Q: The target is a perlucin-like protein from Saccostrea: MMGNKLLFIFMFYGFGASARCPNHWIRYSNNCYLFVTRYPMEWIDAMTFCKAYGAKLAEIKSSSVNYFLKHEARRLTRGSGRYWLGAIDIFSEGVWKWTSSNTRVYYSNWGRGEPNNVGSKGEHCAQLFSSHKFAWNDGRCHERHNFICQKSA

The starting nanobody, numbered sequentially along its chain, is: DVQLVESGGGSVQAGGSLRLSCAASGKILKLFSVGWFRQAPGKEREGVAAGLVGFDRTYYADSVKGRFTVSLDNAENTVYLQMNSLKPEDTALYYCAASNLFNLNVLSPSSYQYWGQGTQVTVSS

This is the structural model for those sequences.
């Protein structure tokens, strides 16, 4: 069935050179990525949305993937914007894990001064943030933001 | 480790209500999900209702939607299952379960690492 119904109206980007990604998904390396920009969601709803499409929130495990996602986020974002990623630290403050694999985040691209949740009560979800030139930020999981889904090509 | 103790089971006539409680204790209260499961004699254990800790989301089996409500009280470290409009087919041993791993299949028993001993619910016609 069509897996891109929520983005059809606003994300009419041509299919890249990849024949293996569905319409509106952008291929990079062995993965397809979907940038959801018109239906901001809380982190958990974004993850649930991605799962319904056989995907997960994006995991950034290398500098090449990081650069690709920052570049596309910058291209797609008008003004201020944030994109949820698939990492959280709710189980141990300051210990970030990718939720799909439950593995610790080793590669990171935190913005200057991030993550710094000392004295903060609710910034446990990772995001790309335009004010950090789309480096990573720890955000409040209940806020509604754009997000990026990822699945194997 | 997390320790779970259920209470509130008992006997009730069809159409009645019961409220189950599950007290969680131990060093780990950084759980992802807490769920209620049930097992009738001769049947497989099945998911009834579950909630995500910290994300304020609840999930229900189709057979109980609109009749059962799961809720969490973080101040009391307690999970509740309010069961209304009970039917004889709700008769089962009810278990509380908890997970400290991220898994959105929250009504699957395989997603849970910690289990209580169970509390019996019996609904007579």
């Amino acid at each position: 069935m069509m897996g891109n119904k929520l983005l059809f109206i606003f994300m009419f980007y041509g299919f890249g050179a990849s024949a293996r990604c569905p319409n509106h998904w952008i291929r990079y390396s062995n993965n397809c990525y979907l940038f959801v920009t018109r239906y901001p969601m809380e982190w958990i709803d974004a993850m649930t949305f991605c799962k319904a499409y056989g995907a997960k929130l994006a995991e950034i495990k290398s500098s090449s993937v990081n650069y690709f996602l920052k570049h596309e986020a910058r291209r797609l974002t008008r003004g201020s914007g944030r994109y949820w990623l698939g990492a959280i630290d709710i189980f141990s403050e300051g210990v970030w894990k990718w939720t799909s694999s439950n593995t610790r985040v080793y590669y990171s691209n935190w913005g200057r001064g991030e993550p710094n949740n000392v004295g903060s009560k609710g910034e446990h979800c990772a995001q790309l943030f335009s004010s950090h030139k789309f480096a990573w930020n720890d955000g409040r999981c209940h806020e509604r933001h754009n997000f990026i889904c990822q699945k194997s090509a | 480790d997390v320790q779970l103790v259920e209470s509130g089971g008992g006997s009730v006539q069809a159409g009645g209500s019961l409220r189950l409680s599950c007290a969680a204790s131990g060093k780990i209260l950084k759980l992802f999900s807490v769920g209620w499961f049930r097992q009738a004699p001769g049947k497989e254990r099945e998911g009834v209702a579950a909630g995500l800790v910290g994300f304020d989301r609840t999930y229900y089996a189709d057979s109980v939607k609109g009749r059962f409500t799961v809720s969490l009280d973080n101040a009391e470290n307690t999970v509740y299952l309010q069961m209304n409009s009970l039917k004889p087919e709700d008769t089962a041993l009810y278990y509380c379960a908890a997970s400290n791993l991220f898994n959105l299949n929250v009504l699957s028993p395989s997603s849970y690492q910690y289990w209580g001993q169970g509390t019996q619910v019996t609904v007579s016609s």

A: Every structure and outcome here comes from prediction, and none from an assay.

Q: What happens in the first trial, R57Q+F102G?

A: Computed binding goes down sharply, and no reliable pose emerges. In the starting binder, R57 in CDR2 forms salt bridges with target E42 and D45, while F102 in CDR3 rests on target W43, I44, M47 and T99. Glutamine has no charge and glycine no side chain, so either loss could be responsible.

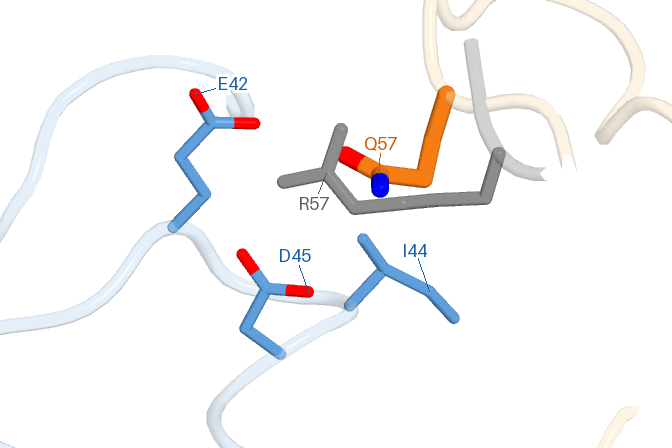
R57Q is shown with the old side chain in gray, the new one in orange, and target E42, I44 and D45 in blue. Here and below, any dashes link polar atoms that lie close in one sampled model; the text follows the consensus of the predictions, so the two can differ.

Q: How does L101V+L104K, both in CDR3, compare with the start?

A: It is far inferior by the score and cannot be placed with confidence. Binder L101 only grazes target N102, but L104 lies against target M47, T48 and K51. A lysine there would bring a positive charge near K51 and cover the methionine poorly, which makes it the likelier culprit.

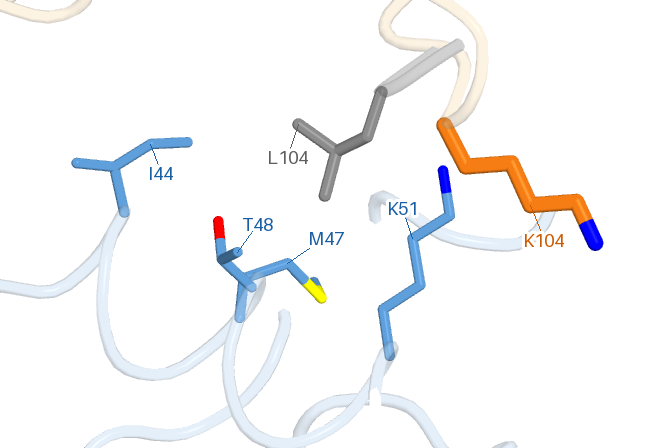
L104K is overlaid on the earlier pose, beside target I44, M47, T48 and K51.

Q: And K30V+F102L?

A: That is a predicted loss. In CDR1, valine keeps the lysine's contact with target F91. Leucine at binder position 102 still reaches target W43, M47 and T99, but no longer I44. The fit may be poorer, though these modest differences don't show which mutation is at fault.

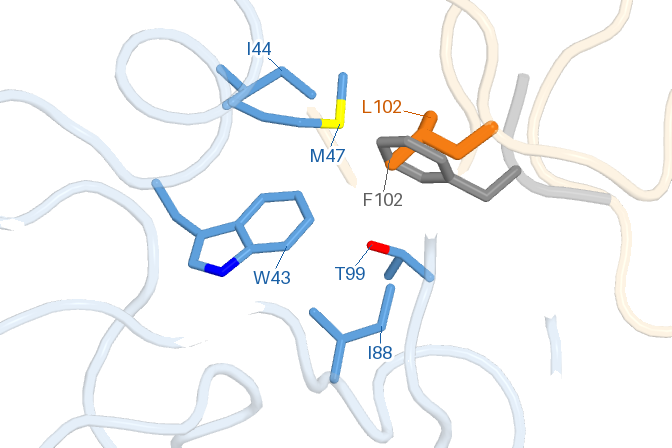
F102L appears among target W43, I44, M47, I88 and T99.

Q: What about F55I+N100I?

A: The predicted loss is large, with no dependable pose. Binder F55 in CDR2 spreads over target W43, I44, I90 and C141, whereas N100 in CDR3 just brushes target F91. Isoleucine is also hydrophobic, but probably cannot cover that patch as a flat ring does. The N100I mutation may contribute too.

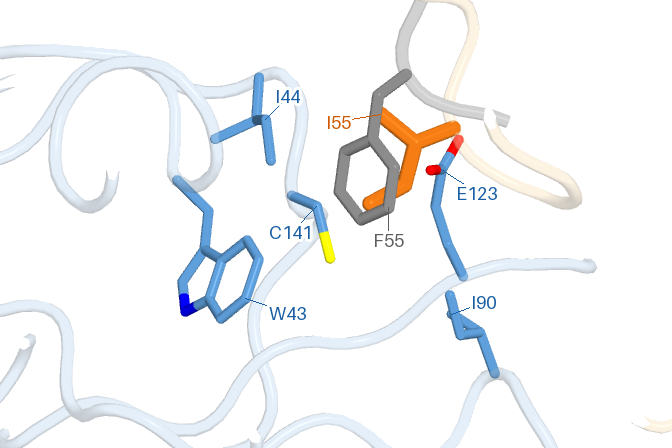
F55I is seen with target W43, I44, I90, E123 and C141.

Q: The next trial combines Y59R+L104A+N105Y. How does it fare?

A: Computed binding falls a long way. Alanine at binder position 104 gives up the leucine's contacts with target M47 and T48 and hardly reaches K51. Its CDR3 neighbor loses a hydrogen bond to K51, while position 59 in CDR2 makes no lasting contact either way. Binder F32 and V53 pick up target N102 and F91 respectively, but that apparently cannot make up for uncovering M47.

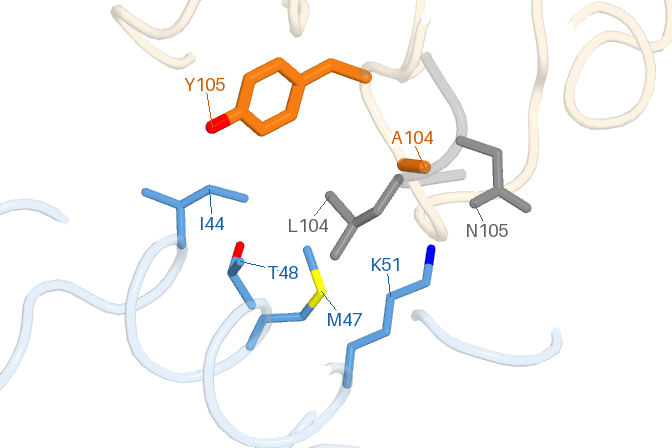
L104A and N105Y are drawn with target I44, M47, T48 and K51.

Q: What does N100V+F102S do?

A: By the score, it is much inferior to the start. Serine at binder position 102 retains only target M47 and T99. The pose shifts, binder K30 leaves target F91, and V100 skims target N102 instead of F91. A small polar group may suit the surface around M47 badly, though the valine could also drive the shift.

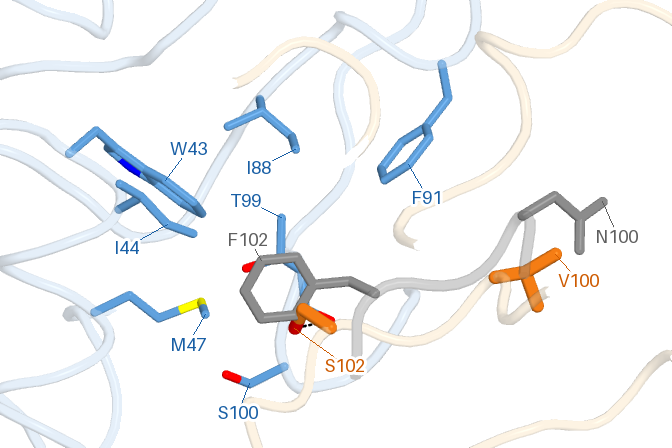
F102S and N100V are shown with target W43, I44, M47, I88, F91, T99 and S100.

Q: How about L52I+L104I, two swaps of leucine for its isomer?

A: Computed binding goes down. Binder position 52, in CDR2, still leans on target I44, but I104 keeps only target K51, losing M47 and T48. Isoleucine branches closer to the backbone, so the cause may be a shape that misses the methionine.

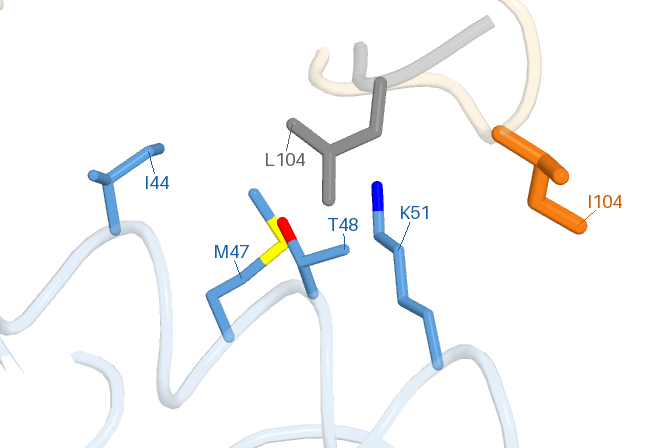
L104I sits alongside target I44, M47, T48 and K51.

Q: Where does F32R+L101Y land?

A: It brings a heavy predicted loss, and the pose becomes uncertain. Binder F32 in CDR1 normally meets target F91, ring against ring, and arginine puts a flexible, charged chain in its place. That seems more disruptive than changing L101, with its faint touch on target N102, but the two effects can't be separated.

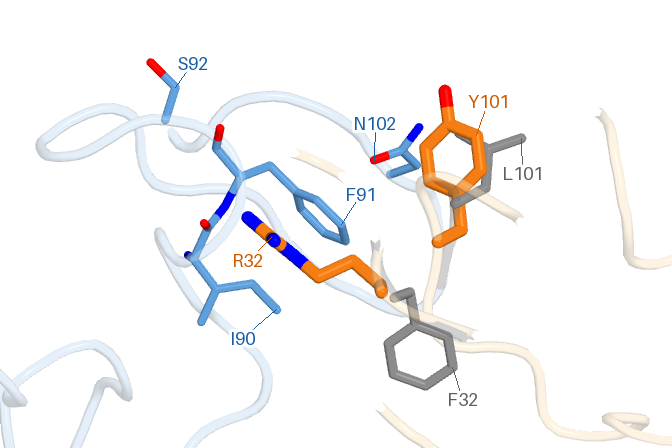
F32R and L101Y are laid onto the earlier pose, with target I90, F91, S92 and N102.

Q: What comes of L101R+F102V?

A: Computed binding goes up, making this the best design so far. Binder R101 now lies properly against target N102, whose polar side chain plausibly suits a long, polar partner. V102 keeps target M47 and T99, gives up W43 and I44, and adds F91, while binder F32 gains I44. A compact hydrophobic residue may let the loops settle differently, so position 102 need not be aromatic. Neither mutation can take the credit alone, and both carry forward.

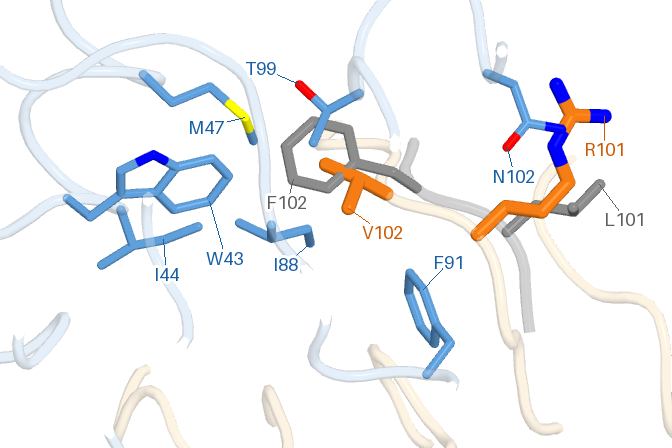
F102V and L101R appear with target W43, I44, M47, I88, F91, T99 and N102.

Q: On that background, what does L29Y+F32Y give?

A: A large predicted loss, without a trustworthy pose. Binder F32 now contacts both target I44 and F91, and tyrosine's hydroxyl may be hard to accommodate against those nonpolar side chains. Alternatively, a bulky ring replacing L29, which only skirts target I90, could distort CDR1.

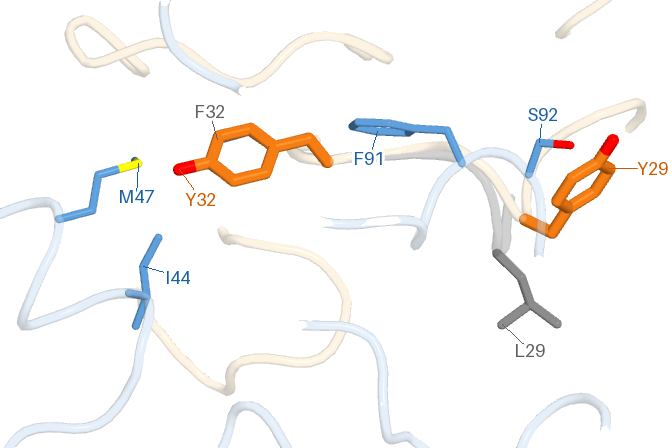
F32Y and L29Y are superimposed on the earlier pose, with target I44, M47, F91 and S92.

Q: And K30R+G54Y+L104Y?

A: It is superior by the score and becomes the best design so far, with all three mutations kept. In CDR2, G54 offered only a backbone hydrogen bond to target H142, whereas Y54 lies across target I90, H124 and C141. Binder Y104 drops target T48 but holds M47 and K51, and R30 lightly touches target F91 and S92. Elsewhere, binder R57 loses its contact with target I44, and N105 its hydrogen bond to K51. The added ring at 54 is a plausible source of the gain, though it is never tested alone.

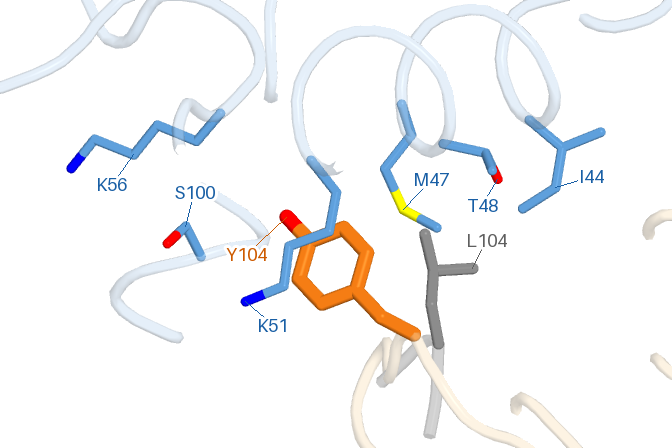
L104Y is drawn with target I44, M47, T48, K51, K56 and S100.

Q: How does F32Q+R57D compare with that design?

A: Computed binding drops steeply, and no convincing pose is found. Aspartate replaces the arginine that pairs with target E42 and D45, likely turning attraction into repulsion. Glutamine also removes the binder ring lying against target I44 and F91. Either could be enough.

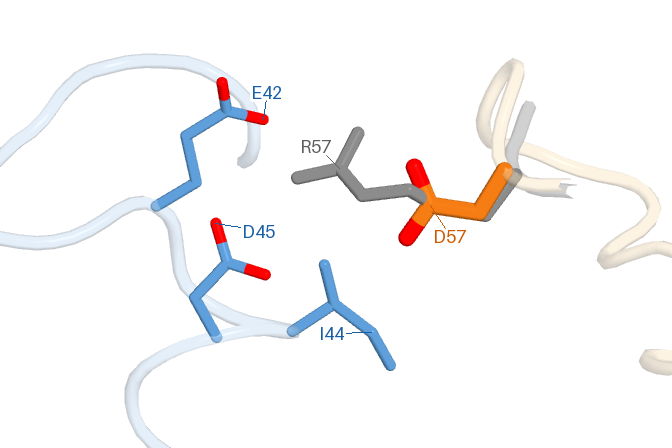
R57D is placed on the earlier pose, near target E42, I44 and D45.

Q: What is the result for R57Y+N103F?

A: It is far inferior by the score, and the binder adopts a different pose. Its Y57 leaves target E42 and D45 to rest on target F91 and N102, hydrogen bonding to the latter. In CDR3, position 103 trades a faint touch on target M47 for one on I90. The salt bridges may help fix the binder's orientation, and the new contacts don't appear to compensate.

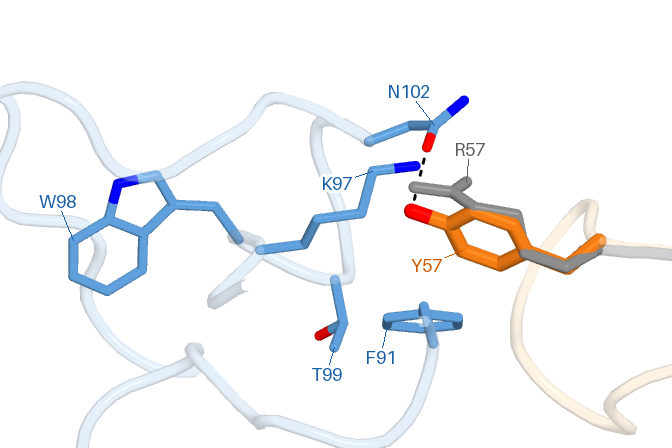
R57Y is shown with the old binder laid onto the new pose, beside target F91, K97, W98, T99 and N102.

Q: What about V53T+S110P?

A: This is a predicted gain, and both mutations join the best design so far. Neither binder position 53 in CDR2 nor 110 in CDR3 has a persistent target contact, before or after, although binder F55 gains target I88. Proline might stiffen CDR3, or threonine adjust CDR2, but the contacts don't really explain the result.

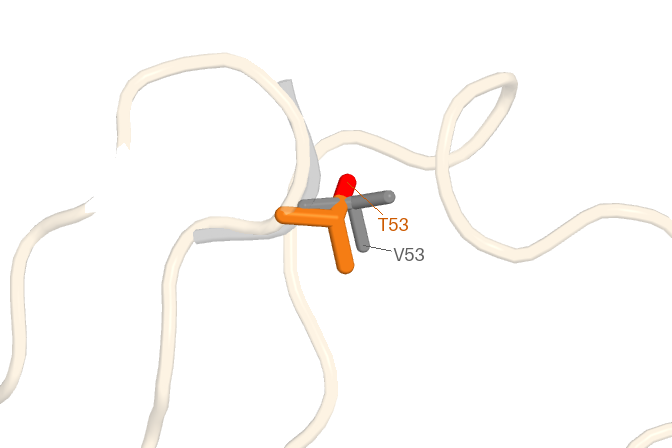
V53T is shown, with no target residue near enough to draw.

Q: And Y54P+R57I?

A: Computed binding goes down greatly, leaving no credible pose. Proline removes the binder ring covering target I90, H124 and C141 and constrains the CDR2 backbone. Isoleucine might preserve R57's contact with target I44, which is present again in the best design so far, but cannot form salt bridges with E42 and D45. Both mutations probably hurt.

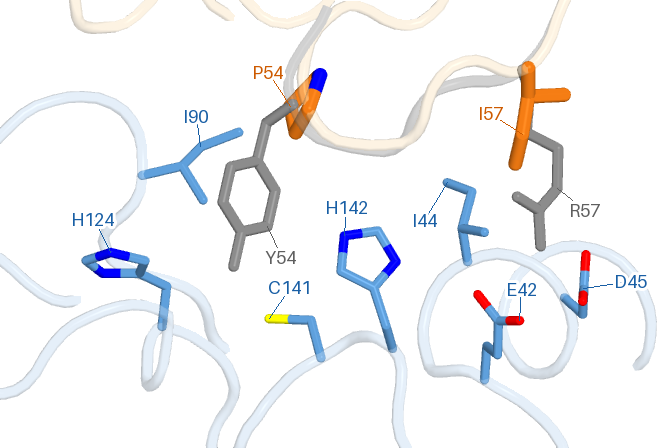
Y54P and R57I are overlaid on the earlier pose, with target E42, I44, D45, I90, H124, C141 and H142.

Q: Which design is best overall?

A: The one carrying K30R+V53T+G54Y+L101R+F102V+L104Y+S110P. Its computed binding is far above the start's, and its interface is predicted with confidence.

Its sequence is: DVQLVESGGGSVQAGGSLRLSCAASGKILRLFSVGWFRQAPGKEREGVAAGLTYFDRTYYADSVKGRFTVSLDNAENTVYLQMNSLKPEDTALYYCAASNRVNYNVLSPPSYQYWGQGTQVTVSS

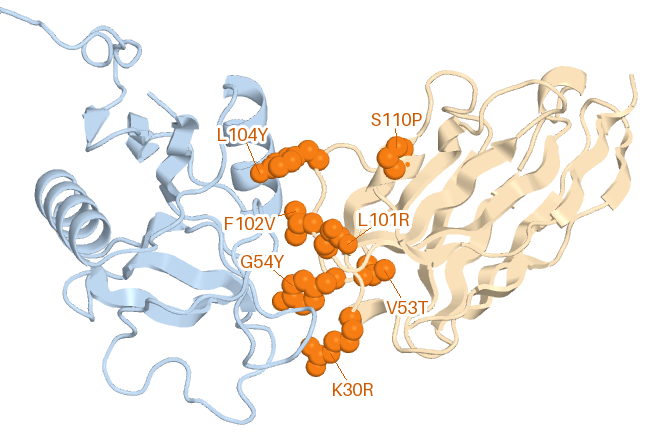
The whole final complex has the target in pale blue, the binder in pale orange, and side chains that differ from the start as orange spheres.

Q: What does this target want from a binder?

A: The predictions favor broad nonpolar coverage beside a charged anchor. The anchor is binder R57, paired with target E42 and D45. Aromatic rings supply much of the coverage: binder F32 on target I44 and F91, Y54 on I90, H124 and C141, and F55 on W43, I44, I88, C125 and C141. Binder L52 adds to the cover on target I44, and R30 hydrogen bonds to the backbone of target I90.

In CDR3, they favor a compact hydrophobic residue at 102, valine here, against target M47 and T99, together with R101 against target N102. Binder position 104 seems to need a side chain that reaches both M47 and K51 on the target's helical surface, as leucine and tyrosine do.

They disfavor removing or reversing the charge at 57, replacing the phenylalanines at 32 and 55, glycine or serine at 102, and lysine, alanine or isoleucine at 104. Since every trial combines mutations, these preferences are inferences from combined effects.